# Engineering a nanobody against a CRM domain-containing protein

The target is a CRM domain-containing protein from an Oscillospiraceae bacterium.

Target sequence: MTSKERAALRGQANTIEPLFQVGKGGLSDTLISQVVDALNKRELIKLKVLLESSPITPREAADEIAKQTDSEVIQVVGGSMIFYKYNPELHQAEKTKSKKNSTKTKGKPKKK

Starting nanobody, numbered sequentially: EVQLVESGGGLVQAGGSLRLSCVASGIISDLDYMAWYRQPPGNERDWVATIFKDGIFYADSVKGRFTVSRDNAKNTLYLQMNSLEPEDTATYYCWDFLRDIWGQGTLVTVSS

The two are predicted to dock like this:
């Protein structure tokens, strides 16, 4: 990822709210599985660690989350953590939608 | 398209209960990626609860008092608020974080 791409993602993330805050419970397998699922549906997410409540630091949480979700840490500032994961299926769906008029008769080769 | 409309807010005395509703209009197949946020007067938004596909997570300040549920047949997300305290006074918002759509909010006022 280029520095320009990373800066653009930080800009986009400034306008979103955290999906979840890591508190007394820390990181759990249940939390990680839900973050994986969320990243598969939305490529850029923000999470927050409550510094006074969490048993782990934001850096520890970000590194572990990124590892377990196969995502990239875009930024860790204070308690906020921003993650990005490219999902080609989301872009393939967009590609398929843009092709629908040109490929609509693709399954009917004998119509001629 | 998809819209979120919160309702059920009002004035209630401390110790009382309210149930908030968030009605999603349009085609919704996954009320599984929703959150409740609140904004106290003159303060920043506070995270309240998040519902994922396989889990519901609450802010420590509301855990045990607030319960999220859903009725997929009505495309409605609920927030049951019990043992209300004056500090729960806020405008409450639902958020579809996959589509990045917010409701307009419903005001809850808890008097002592």
């Amino acid at each position: 990822m280029t520095s320009k791409e990373r800066a653009a993602l930080r800009g986009q993330a400034n306008t979103i709210e955290p999906l979840f805050q890591v508190g007394k419970g820390g990181l759990s397998d249940t939390l990680i599985s839900q973050v994986v699922d969320a990243l598969n549906k939305r490529e850029l997410i923000k999470l927050k660690v409550l510094l006074e409540s969490s048993p782990i630091t934001p850096r520890e949480a970000a590194d572990e989350i990124a590892k377990q979700t196969d995502s990239e840490v875009i930024q860790v500032v204070g308690g906020s953590m921003i993650f990005y994961k490219y999902n080609p299926e989301l872009h393939q769906a967009e590609k398929t939608k843009s092709k629908k008029n040109s490929t609509k008769t693709k399954g009917k080769p004998k119509k001629k | 398209e998809v819209q979120l409309v919160e309702s059920g807010g009002g004035l209630v005395q401390a110790g009382g209960s309210l149930r908030l509703s968030c009605v999603a209009s349009g085609i919704i197949s996954d009320l599984d990626y929703m959150a409740w946020y609140r904004q106290p007067p003159g303060n920043e938004r506070d995270w309240v609860a998040t519902i994922f596909k396989d889990g519901i997570f609450y802010a420590d300040s509301v855990k045990g008092r607030f319960t999220v549920s859903r009725d997929n047949a009505k495309n409605t997300l609920y927030l049951q608020m019990n043992s209300l305290e004056p500090e729960d006074t806020a405008t409450y918002y639902c958020w579809d974080f996959l589509r990045d759509i917010w409701g307009q909010g419903t005001l809850v006022t808890v008097s002592s």

All structures and binding effects described here are computed predictions, not experimental findings.

1. The first mutant has histidine in place of Phe52 and methionine in place of Phe57, both in CDR2. Phe52 rests against target Gln34, and Phe57 against target Phe20, Thr30 and Leu31. The predicted verdict is strongly destabilizing for binding, and the starting design remains the parent sequence. No reliable pose emerges, though losing two phenyl rings plausibly costs packing.

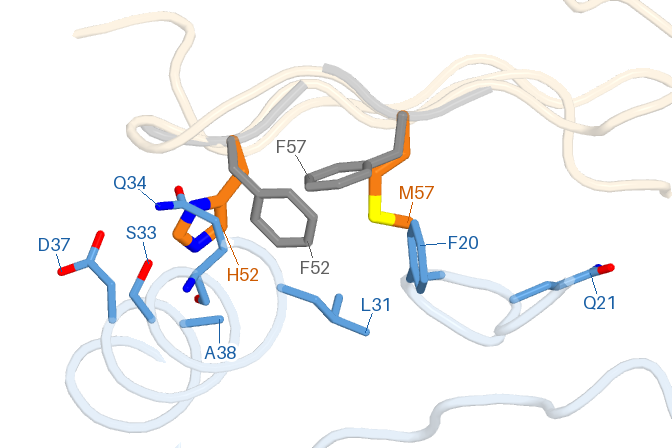
His52 and Met57 overlaid on the parent pose near target Phe20, Leu31 and Gln34, with old side chains gray, new ones orange and target residues blue. Only one of the repeated predictions is pictured each time, with dashes for its possible hydrogen bonds; the discussion ignores those that don't recur across predictions.

2. Arginine goes in place of Phe57, and threonine in place of CDR3 Phe97, which touches target Leu19 and hydrogen-bonds through its backbone to target Arg42. This mutant is predicted to outperform the parent sequence and replaces it. Arg57 packs against target Phe20, Leu31 and Gln34 and hydrogen-bonds to the last, while Thr97 keeps the old contacts. Arginine's long stem and polar tip may suit this mixed surface, but either substitution could be responsible.

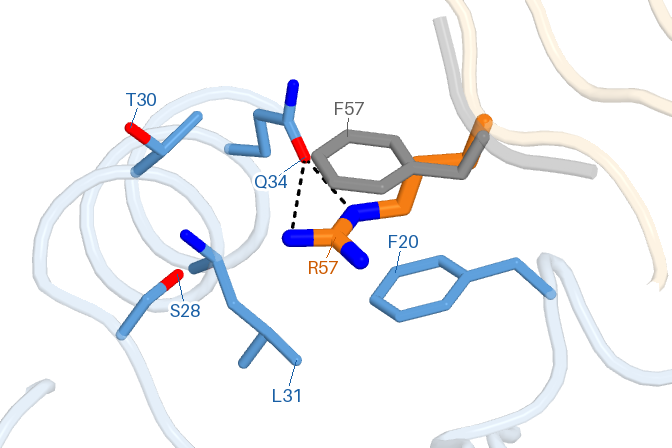
Arginine in place of Phe57, beside target Phe20, Leu31 and Gln34.

3. Glutamate goes in place of CDR1 Tyr33, and lysine in place of CDR3 Asp100. Tyr33 hydrogen-bonds to target Asp37 and lies against it and Lys41; Asp100 grazes target Ile16 and Arg42. Predicted affinity falls sharply. Glu33 forms salt bridges with target Lys41 and Arg42, and Lys100 hydrogen-bonds to target Thr15, but the backbone bond from binder Thr97 is lost. A carboxylate near target Asp37 may cost more than the bridges repay.

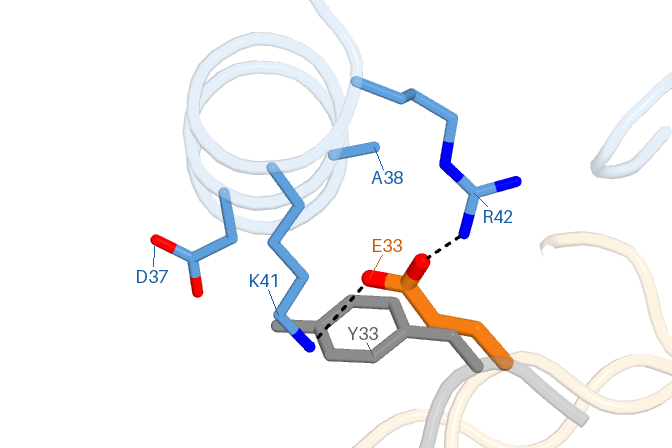
Glutamate in place of Tyr33, beside target Asp37, Lys41 and Arg42.

4. This mutant has glutamine in place of both Phe52 and Asp100, and arginine in place of CDR3 Leu98. Phe52 contacts target Leu19, Phe20 and Gln34, Leu98 contacts target Lys41, and Asp100 is peripheral. So edited, the nanobody is expected to bind far less strongly. Its placement is uncertain, but lost aromatic packing and repulsion from target Lys41 are both possible causes.

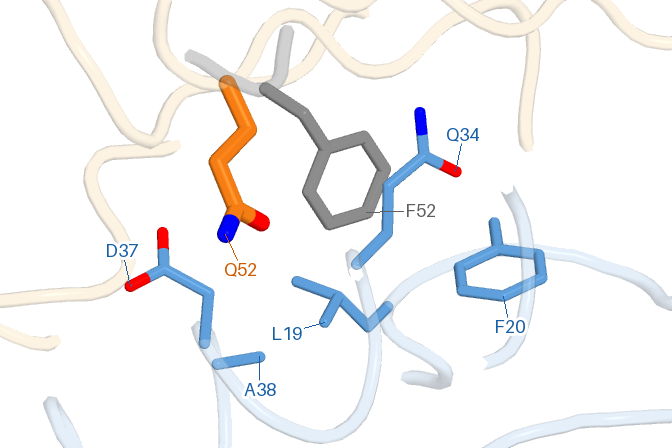
Glutamine in place of Phe52, overlaid on the parent pose near target Leu19, Phe20 and Gln34.

5. In CDR1, serine goes in place of Asp30, which has no lasting target contact, and phenylalanine in place of Tyr33, the partner of target Asp37. The pair is computed to be severely destabilizing for binding. No dependable pose is found. Phenylalanine lacks tyrosine's hydroxyl, so losing the hydrogen bond may matter.

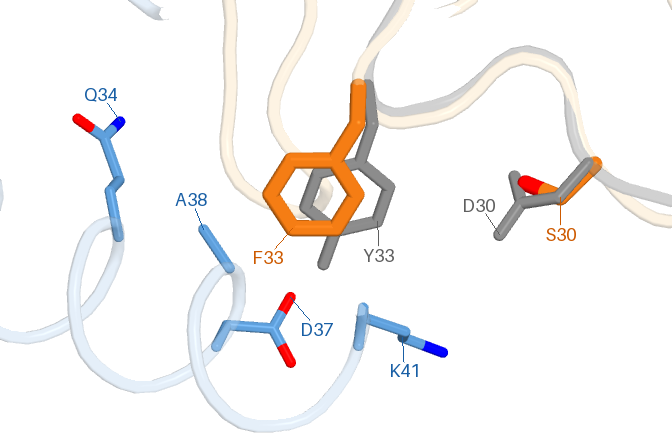
Ser30 and Phe33 overlaid on the parent pose near target Asp37 and Lys41.

6. Valine goes in place of CDR2 Thr50, and glycine in place of Phe52. Both old residues touch target Leu19, and Thr50 hydrogen-bonds to its backbone. The mutant is predicted to underperform the parent sequence by a wide margin. Its pose is unresolved, but removing a hydroxyl and an entire ring probably leaves this target loop poorly held.

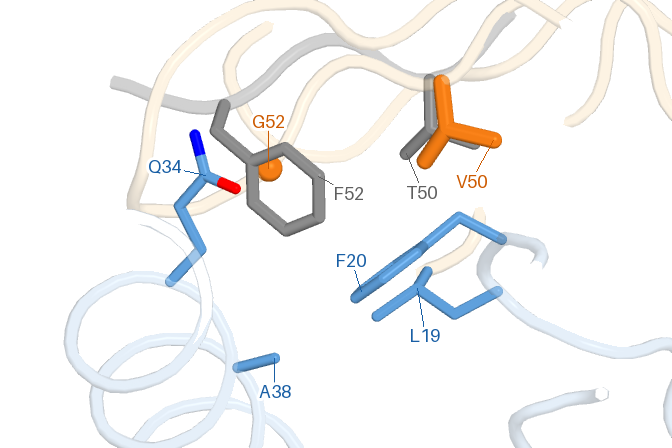
Val50 and Gly52 overlaid on the parent pose near target Leu19, Phe20 and Gln34.

7. Asparagine goes in place of Asp30, threonine in place of Arg57, and phenylalanine in place of Thr97. Asp30 has no steady partner, Arg57 spans target Phe20, Leu31 and Gln34, and Thr97 meets target Leu19 and Arg42. Predicted affinity drops steeply. Phe97 makes the same contacts as threonine, and Asn30 stays free. Thr57 retains the hydrogen bond to target Gln34 but none of the packing, which suggests that reach matters here.

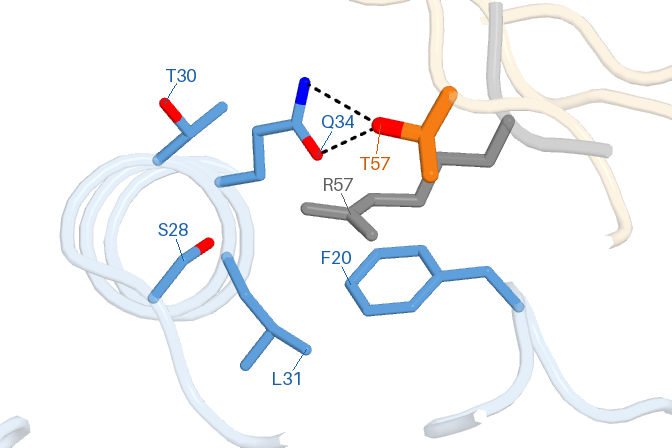
Threonine in place of Arg57, beside target Phe20, Leu31 and Gln34.

8. In CDR2, glutamate goes in place of Asp54, which hydrogen-bonds to target Ser33 and Gln34, and phenylalanine in place of Gly55, which has no steady contact. With these substitutions, the nanobody is predicted to bind much more weakly. It cannot be placed reliably. The longer acid may misalign the bonds, or the loop may need glycine's flexibility.

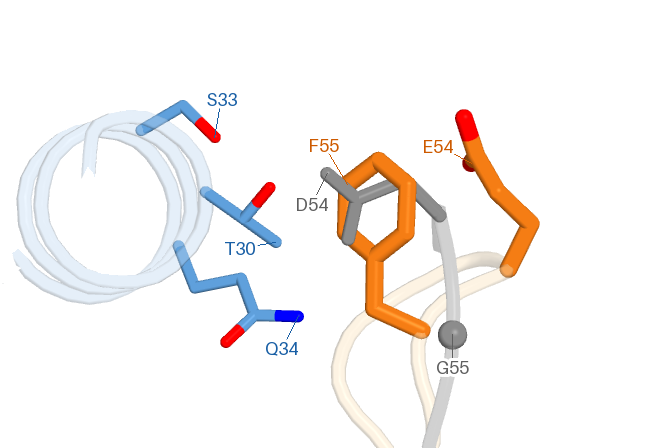
Glu54 and Phe55 overlaid on the parent pose near target Thr30, Ser33 and Gln34.

9. This mutant carries tyrosine in place of Thr50, arginine in place of Lys53 and phenylalanine in place of Gly55. Thr50 bonds to the backbone of target Leu19, Lys53 brushes target Asp37, and Gly55 has no regular partner. The modelled effect is strongly destabilizing for binding. Without a trustworthy pose, crowding by the two new rings is only a conjecture.

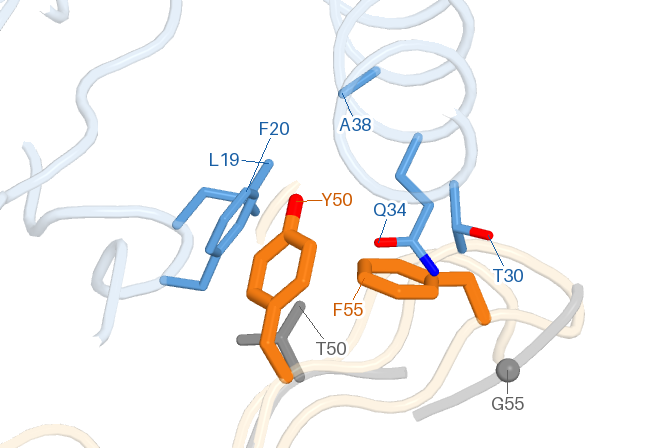
Tyr50 and Phe55 overlaid on the parent pose near target Leu19, Phe20 and Gln34.

10. Aspartate goes in place of CDR1 Ser29, leucine in place of Tyr33, and isoleucine in place of Leu98. Ser29 makes no steady contact, Tyr33 bonds to target Asp37, and both Tyr33 and Leu98 touch target Lys41. The mutant outperforms the parent sequence in predicted binding, and all three substitutions carry forward. Leu33 rests on target Ala38 and Lys41, Ile98 keeps the lysine contact, and Asp29 stays free. Binder Asp32 gains a salt bridge to target Lys41, perhaps because its smaller neighbor leaves room.

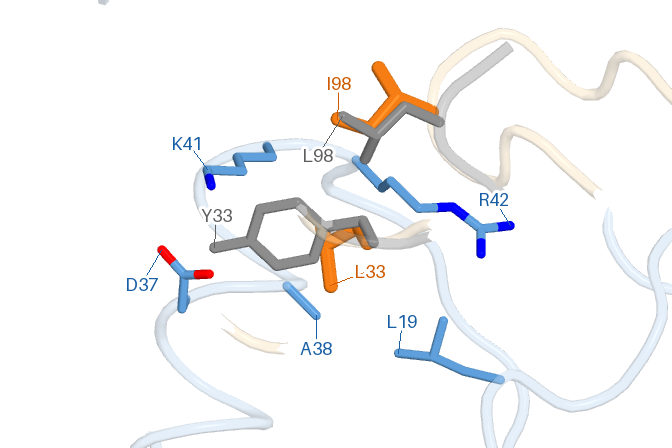
Leucine in place of Tyr33 and isoleucine in place of Leu98, beside target Ala38 and Lys41.

11. Asparagine goes in place of CDR1 Ile28, which has no stable target contact, and histidine in place of Phe52, which lies against target Leu19, Phe20 and Gln34. Predicted affinity goes down greatly, and no clear pose results. As in the first mutant, a smaller, more polar ring may fit this patch poorly, although histidine is never tested alone.

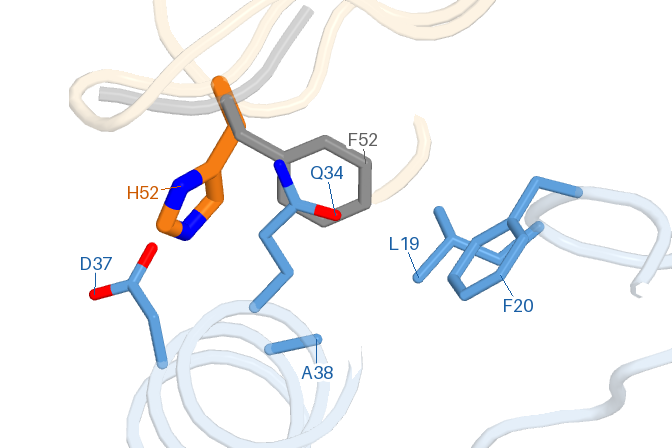
Histidine in place of Phe52, overlaid on the parent pose near target Leu19, Phe20 and Gln34.

12. Phenylalanine goes in place of Leu33, which touches target Ala38 and Lys41, and valine in place of Thr97, which touches target Leu19 and Arg42. Changed in this way, the nanobody is expected to bind less strongly. Phe33 adds contact with target Asp37, Val97 keeps the backbone bond, and the pose shifts. Binder Asp100 gains a salt bridge to target Arg42, but binder Asp32 loses its bridge, and Trp47 and Asp54 each lose a hydrogen bond. The bulkier ring may displace the nanobody.

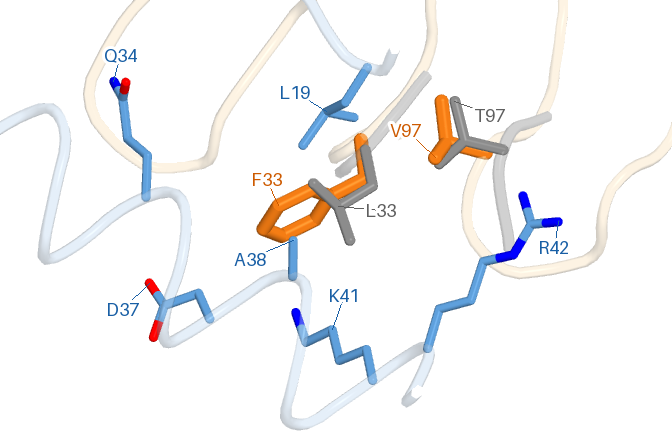
Phenylalanine in place of Leu33 and valine in place of Thr97, beside target Leu19, Asp37, Lys41 and Arg42.

13. Aspartate goes in place of Gly55, leucine in place of Ile98, and glutamate in place of Asp100. Ile98 contacts target Lys41, while Gly55 and Asp100 only skim target Gln34 and Ile16, respectively. The predicted verdict is heavily destabilizing for binding. There is no reliable pose to explain it. Earlier parents tolerate Leu98, so suspicion falls more on the other two substitutions.

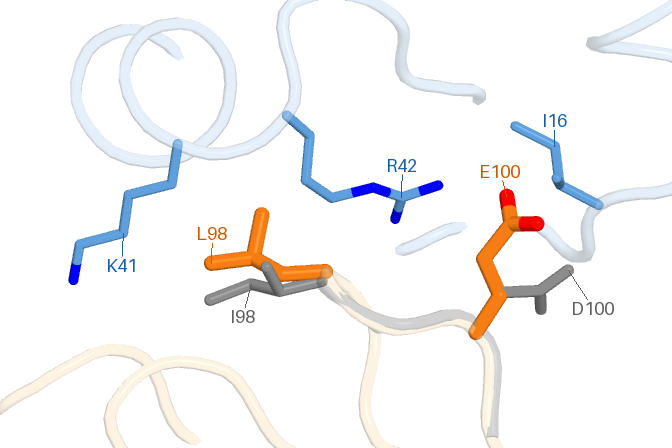
Leu98 and Glu100 overlaid on the parent pose near target Ile16, Lys41 and Arg42.

14. This mutant has isoleucine in place of Phe52 and threonine in place of Arg57, residues that together cover target Leu19, Phe20, Leu31 and Gln34. It is predicted to fall far short of the parent sequence. The pose moves, and Ile52 leaves target Leu19 while picking up Asp37 and Ala38 on the helix. Thr57 again keeps only its hydrogen bond, and binder Asp54 loses both of its own. The smaller side chains seem unable to hold CDR2 in position.

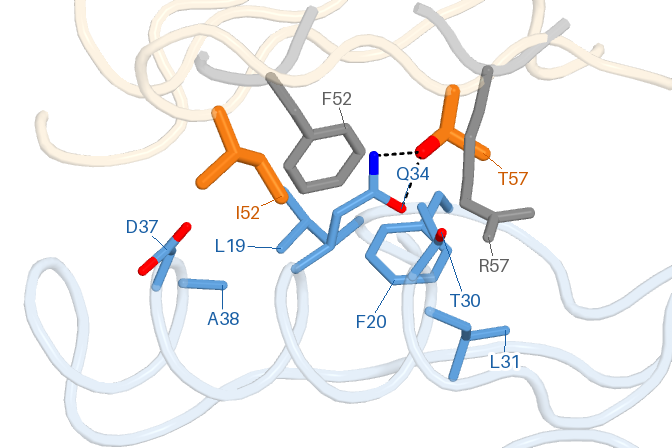
Isoleucine in place of Phe52 and threonine in place of Arg57, beside target Phe20, Leu31 and Gln34.

15. Tyrosine goes in place of Asp54, the partner of target Ser33 and Gln34, and glutamate in place of Asp100, which lightly touches target Ile16. Computed affinity declines sharply. The pose is uncertain, but a large ring is unlikely to reproduce the hydrogen bonds of a short carboxylate.

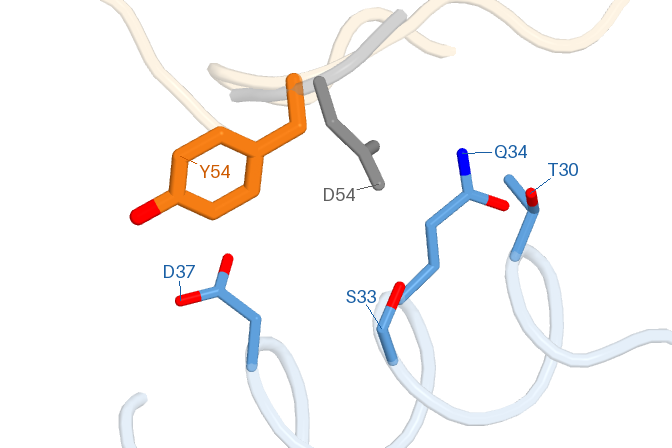
Tyrosine in place of Asp54, overlaid on the parent pose near target Ser33 and Gln34.

16. Isoleucine goes in place of Leu33, which contacts target Ala38 and Lys41, and serine in place of Lys53, which now forms a salt bridge with target Asp37. With this pair, the nanobody is predicted to bind more strongly, and it becomes the parent sequence. Ile33 settles against target Asp37 and Ala38, while Ser53 hardly reaches the aspartate. Binder Asp32, Trp95 and Asp100 gain packing contacts as Thr50, Phe52 and Thr97 lose some. A better fit on the helix may outweigh the lost salt bridge, though neither substitution is isolated.

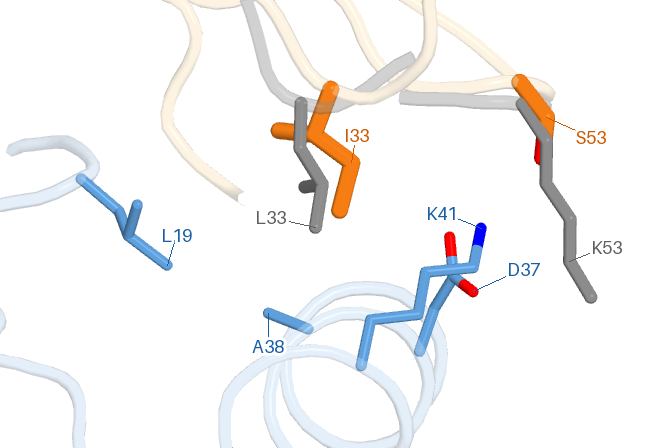
Isoleucine in place of Leu33 and serine in place of Lys53, beside target Asp37, Ala38 and Lys41.

17. Glutamine goes in place of Arg57, phenylalanine in place of CDR3 Trp95, and tyrosine in place of Asp100. Arg57 spans target Phe20, Leu31 and Gln34, Trp95 covers target Glu17, Pro18 and Leu19, and Asp100 pairs with target Arg42. The set is predicted to be strongly destabilizing for binding. Gln57 still bonds to target Gln34 but packs only against Phe20, and Phe95 just grazes target Glu17. New hydrogen bonds from Tyr100 to the backbone of target Ile16 and Glu17 apparently cannot offset the lost packing.

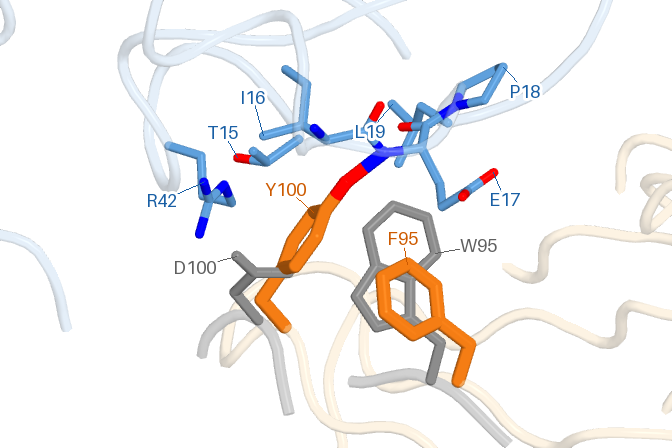
Phenylalanine in place of Trp95 and tyrosine in place of Asp100, beside target Ile16, Glu17 and Arg42.

The best design overall is mutant 16, which is predicted to bind far better than the starting nanobody and has a confidently modelled interface. It carries Asp29, Ile33, Ser53, Arg57, Thr97 and Ile98.

Final sequence: EVQLVESGGGLVQAGGSLRLSCVASGIIDDLDIMAWYRQPPGNERDWVATIFSDGIRYADSVKGRFTVSRDNAKNTLYLQMNSLEPEDTATYYCWDTIRDIWGQGTLVTVSS

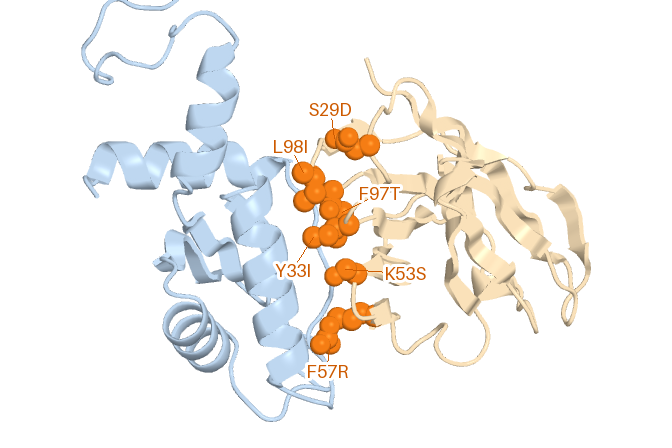
The final complex, with the target pale blue, the nanobody pale orange and the substituted side chains as orange spheres.

The predictions favor a binder that grips both the target loop from Glu17 to Gln21 and the helix from Leu31 to Arg42. Against the loop they favor large aromatics, namely binder Trp95 and framework Tyr37, Trp47 and Trp102, with Tyr37, Trp47 and Thr50 hydrogen-bonding to the target backbone. Around target Phe20 and Gln34, they favor phenylalanine at binder position 52 and, at 57, a long side chain such as arginine that both packs and hydrogen-bonds.

Along the helix, the favored binder has aliphatic side chains at 33 and 98 and a backbone hydrogen bond from 97. Its aspartates at 32, 54 and 100 meet target Lys41, the Ser33 and Gln34 pair, and Arg42, respectively.

Because the substitutions always come in groups, the warnings are inferences. The predictions disfavor smaller side chains at binder positions 52, 57 and 95, glutamate or phenylalanine at 33, and replacement of Thr50, Asp54, Gly55 or Asp100. They also disfavor gaining polar contacts at the expense of existing packing.